Mutating a minibinder against an SOS response-associated peptidase

The starting design is a 77-residue minibinder that lays a helix, a strand and a long loop against its target, an SOS response-associated peptidase from Halomonadaceae.

Target: MSGRFASFIAYPELARRLDAVVAEEGPPPCYNIPPGIWISGYRQVAHDAPPEQLDFWWGYRPKWAKGKAAQPINARVETVATSGYFKHAFARQRCLIPADGWFEWLATQTGKQPHYLTRTDREPIAFADIYAEREDGSLGCAILTEPARGTAAEVHDHAADSRRRQP

Starting design: MADDDDLTPFERIQLERIRAARAGLLGAGEFRRRRPPSDEALGDPNSTEPPPLLDEEEIITFDPDTGRVYRRRRRRR

The binder's first helix sets F10, I13 and I18 against a largely nonpolar surface. Its first strand, residues 30 to 35, pairs with target residues 116 to 120, and the following loop reaches target W105 and Y31. All structures and binding changes here are computed predictions, not laboratory measurements.

Variant 1. What happens when R32V and R34G remove two arginines from the binder's first strand? Prediction: The variant ranks far worse. Both positions keep their backbone hydrogen bonds to target T118 and Y116, but the pose shifts, and binder E30 and R35 lose hydrogen bonds to target T120 and Q113. Glycine's flexibility may loosen the strand, though this pair cannot assign blame.

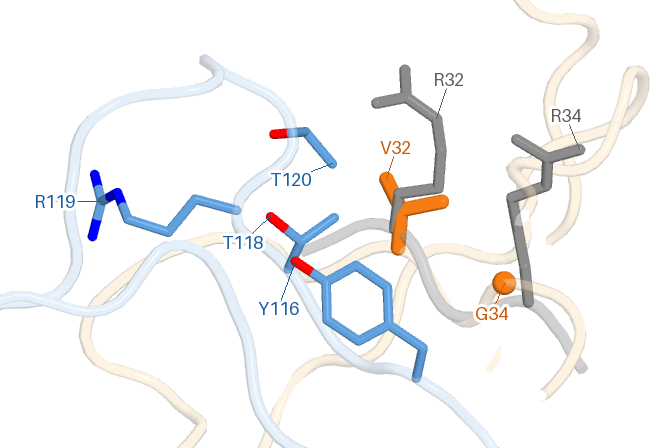
R32V and R34G, with old side chains in gray, new ones in orange, and target Y116, T118, R119 and T120 in blue. Only one of the repeated predictions is pictured each time, with dashes for its possible hydrogen bonds; the text counts only contacts that most of the models share.

Variant 2. How about A21T in the binder's first helix, with T66N in a loop? Prediction: Both are tolerated, without gain. T21 keeps target V77 and also reaches T145 and E146, while position 66 has no lasting contact either way. The starting design stays.

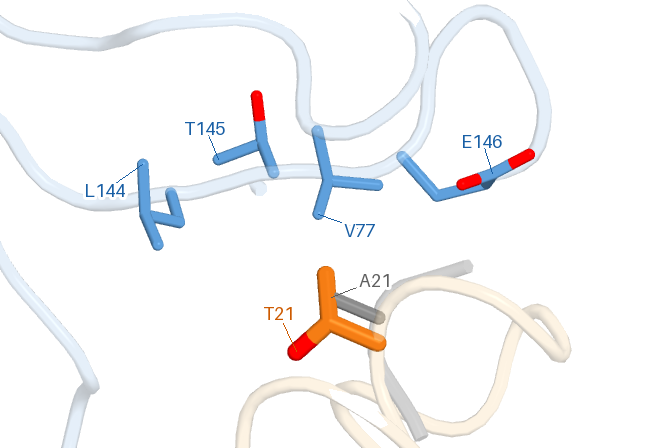
A21T beside target V77, L144, T145 and E146.

Variant 3. What does L26H do in the loop between the binder's helix and strand? Prediction: It improves binding and becomes the best design so far. Like leucine, histidine rests against target W102, but it also meets F127 and hydrogen-bonds to S2. A flat, polar ring plausibly suits these aromatic neighbours and the nearby serine. Binder A21 also gains a backbone bond with target E146.

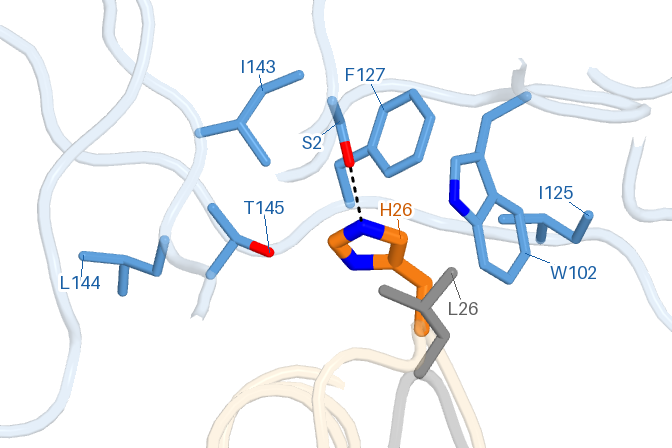
L26H among target residues including S2, W102 and F127.

Variant 4. Suppose Q14W enlarges a helix side chain while H26L restores the loop's leucine? Prediction: This ranks worse than the best design so far. Tryptophan adds contacts with target F90 and L144 and hydrogen bonds to the C95 and D129 backbones, while leucine gives up target S2 and F127. Losing histidine could explain the decline, so tryptophan's own effect is unknown.

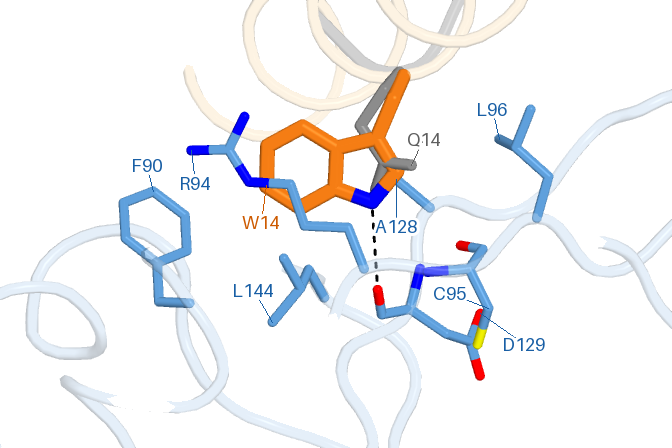
Q14W among target residues including F90, C95, D129 and L144.

Variant 5. And R32V by itself? Prediction: The ranking hardly moves. Valine preserves the backbone bond to target T118 and the contact with T120, so arginine seems dispensable here. That casts suspicion on R34G in variant 1, although the background now includes H26.

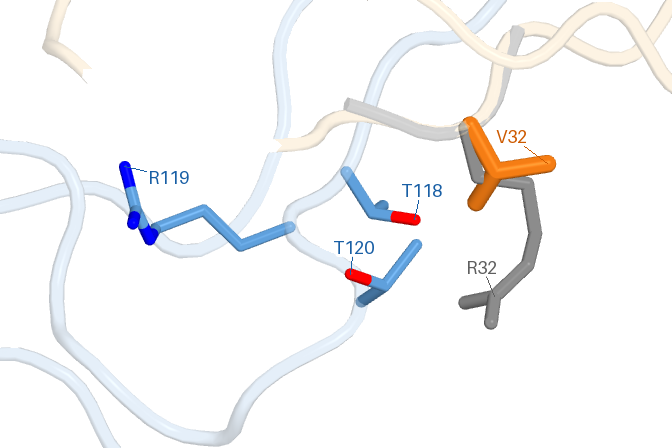
R32V beside target T118, R119 and T120.

Variant 6. What follows from R32P at the same position, together with G24A in the preceding loop? Prediction: The pair is severely damaging. Previously, G24 only grazes the target around W102, and R32 pairs with target T118; now the binder cannot be placed reliably. Proline lacks the amide hydrogen used in strand pairing, making it the likelier cause, though G24A may contribute.

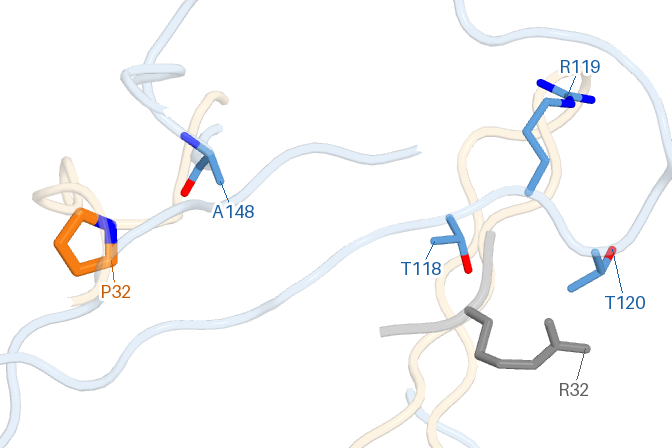
R32P, with the variant overlaid on the earlier pose, near target T118, R119 and T120.

Variant 7. How does the binder's helix respond to E11T? Prediction: The mutation is tolerated, with no advantage. Glutamate's hydrogen bond to target H47 disappears, and the shorter threonine merely brushes target Q44. That bond appears to matter little.

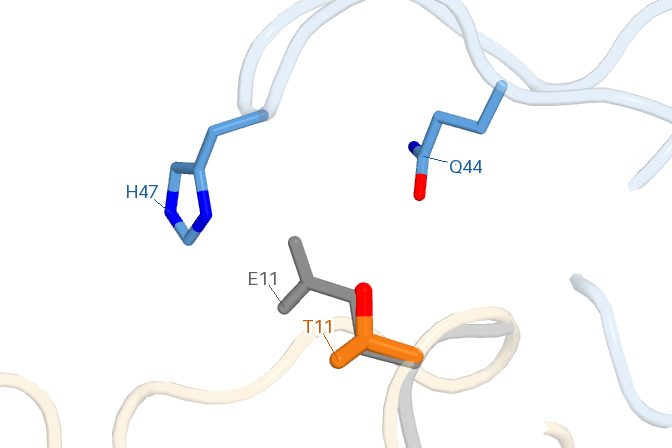
E11T near target Q44 and H47.

Variant 8. What of E30N in the binder's first strand and R72L in its third? Prediction: Binding is greatly impaired. N30 keeps the backbone bonds to target T120 but loses glutamate's side-chain hydrogen bond and packing there. L72 loses a marginal contact with target H156, and binder R17 ends up near the likewise positive target R119. The loss at T120 may be responsible, but neither mutation is isolated.

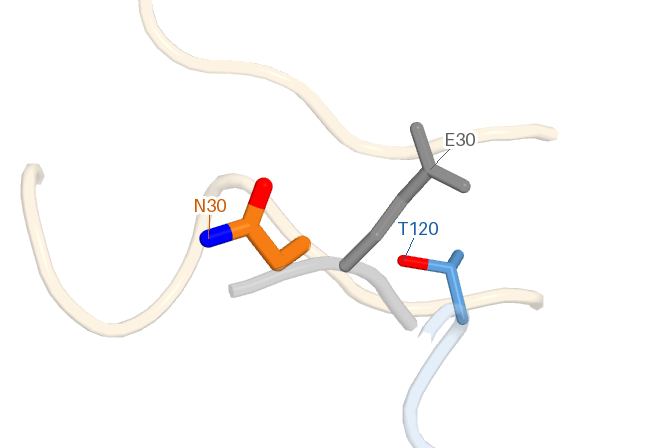
E30N beside target T120.

Variant 9. Does adding a methyl group to the binder's long loop, through G43A, change anything? Prediction: It ranks about the same. Position 43 loses its backbone hydrogen bond to target N32, but binder L42 picks one up, perhaps compensating.

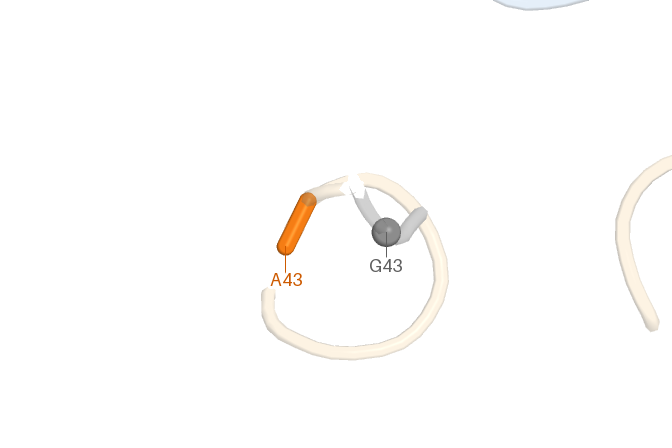
G43A, with no target residue near enough to draw.

Variant 10. Farther along that loop, what do T48K and L53H bring? Prediction: A far worse ranking. T48 skims target P29 and Y31, and L53 leans on target Y116; neither replacement holds a contact. The pose shifts, and binder R17 and A21 lose their bonds to target A126 and E146. Losing leucine's nonpolar packing may unseat the loop, though lysine could share the blame.

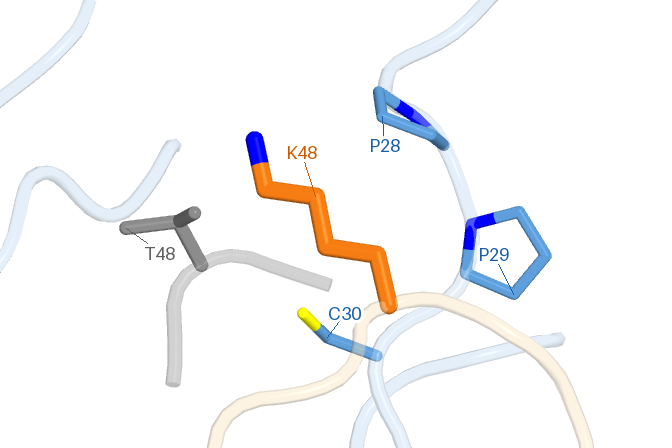
T48K, with the old binder overlaid on the new pose, near target P28, P29 and C30.

Variant 11. What if that leucine grows, as L53W, alongside R72T in the third strand? Prediction: This pair is strongly damaging. Tryptophan keeps target Y116 and adds F103, while T72 loses the faint contact with target H156. The pose shifts, and binder L25 and H26 leave target W102. Extra bulk may disturb the fit elsewhere, but R72T cannot be excluded.

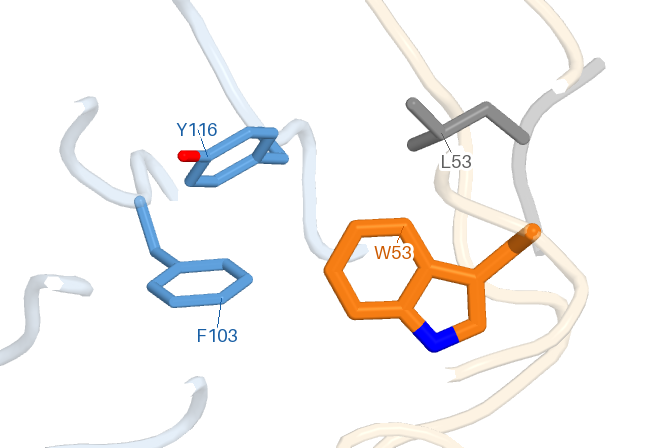
L53W beside target F103 and Y116.

Variant 12. What happens when A28P adds a proline before the binder's first strand and P36L removes one after it? Prediction: The pair is advantageous, and joins H26 in the best design so far. P28 keeps alanine's backbone bond to target R119. Where P36 meets only target P114, L36 also nestles against F103, H115 and Y116, and its backbone bonds to Q113 and P114. Leucine's amide hydrogen may extend the strand pairing while its side chain covers aromatic surface, though P28 might also help by stiffening its loop.

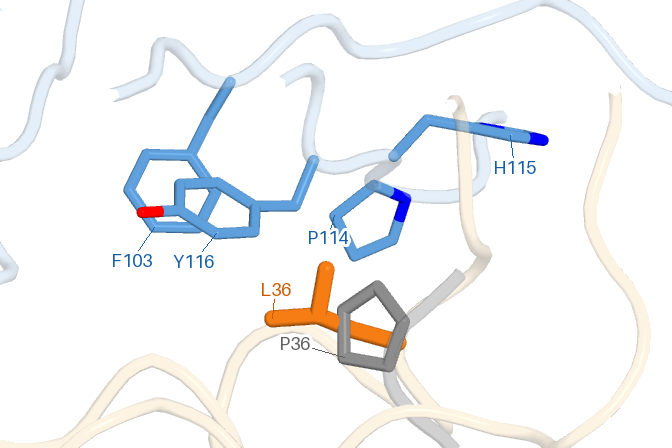
P36L among target F103, P114, H115 and Y116.

Variant 13. How do D6V, just before the binder's helix, and I13R, within it, fare? Prediction: They are tolerated, leaving the best design so far unchanged. V6 loses the backbone hydrogen bond to target H47, and position 13 trades target L96 for target R17. Neither original contact seems essential.

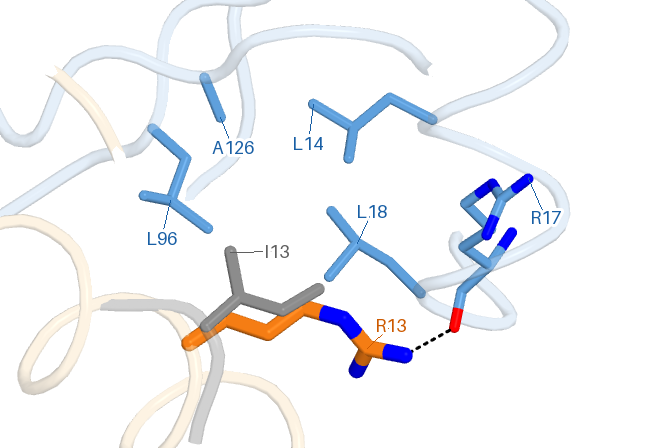
I13R near target L14, R17, L18, L96 and A126.

Variant 14. And I13Q in the helix with E30A in the strand? Prediction: The variant ranks far worse. Q13 leaves target L96, and A30 retains backbone bonds and packing at target T120 but cannot make the side-chain hydrogen bond. The pose also shifts. Since variant 13 tolerates losing the same L96 contact, E30A is the stronger suspect.

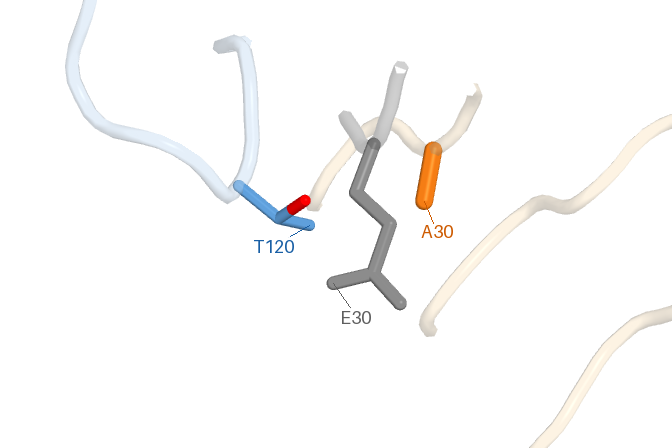
E30A beside target T120.

Variant 15. What does P45L do in the binder's long loop? Prediction: Binding is essentially unchanged. Leucine lies against target P34 as proline does, suggesting that either nonpolar side chain serves, despite some contacts lost elsewhere. It is not carried forward.

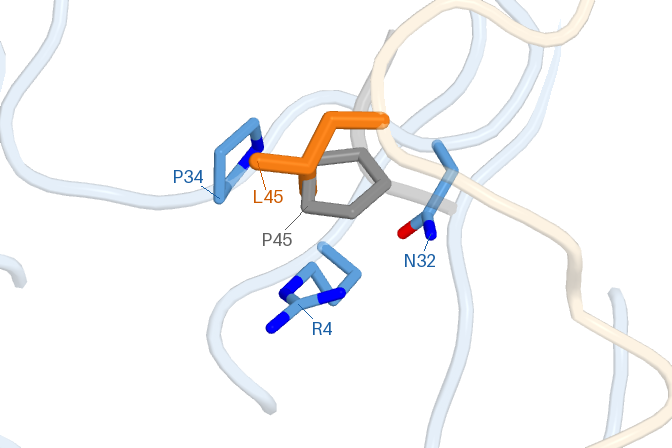
P45L near target R4, N32 and P34.

The best design overall carries L26H, A28P and P36L. It ranks far better than the start, and its interface is predicted with confidence.

Final design: MADDDDLTPFERIQLERIRAARAGLHGPGEFRRRRLPSDEALGDPNSTEPPPLLDEEEIITFDPDTGRVYRRRRRRR

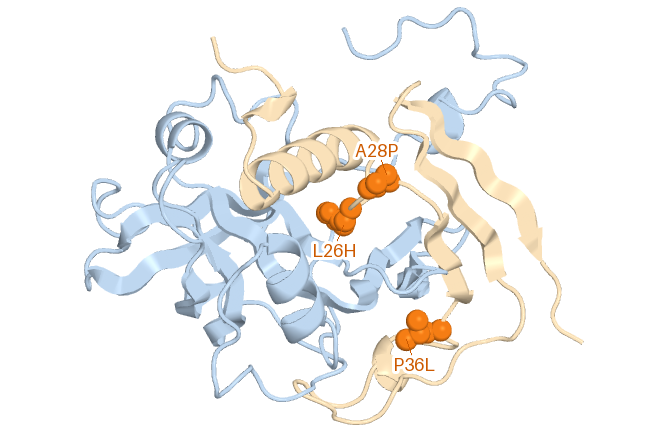
The final complex, with the target pale blue, the binder pale orange, and side chains that differ from the start as orange spheres.

So what does this target want? The predictions favor a binder strand paired with target residues 114 to 120, with histidine at binder position 26 against target W102 and F127, and leucine at 36 against target F103 and Y116. L36 is tested only together with P28. Histidine's bond to target S2 is absent from the final model, so its ring packing may matter more. Nonpolar F10 and I18 seat the binder's helix, although neither is varied.

More tentatively, because the evidence comes from paired mutations, the predictions favor keeping the binder's hydrogen-bonding glutamate at 30 and a medium-sized nonpolar residue at 53, and avoiding proline at 32 or glycine at 34. Binder positions 6, 11, 13, 21, 43 and 45 allow some change. Added bulk is no guarantee: both tryptophan variants gain local contacts yet rank worse.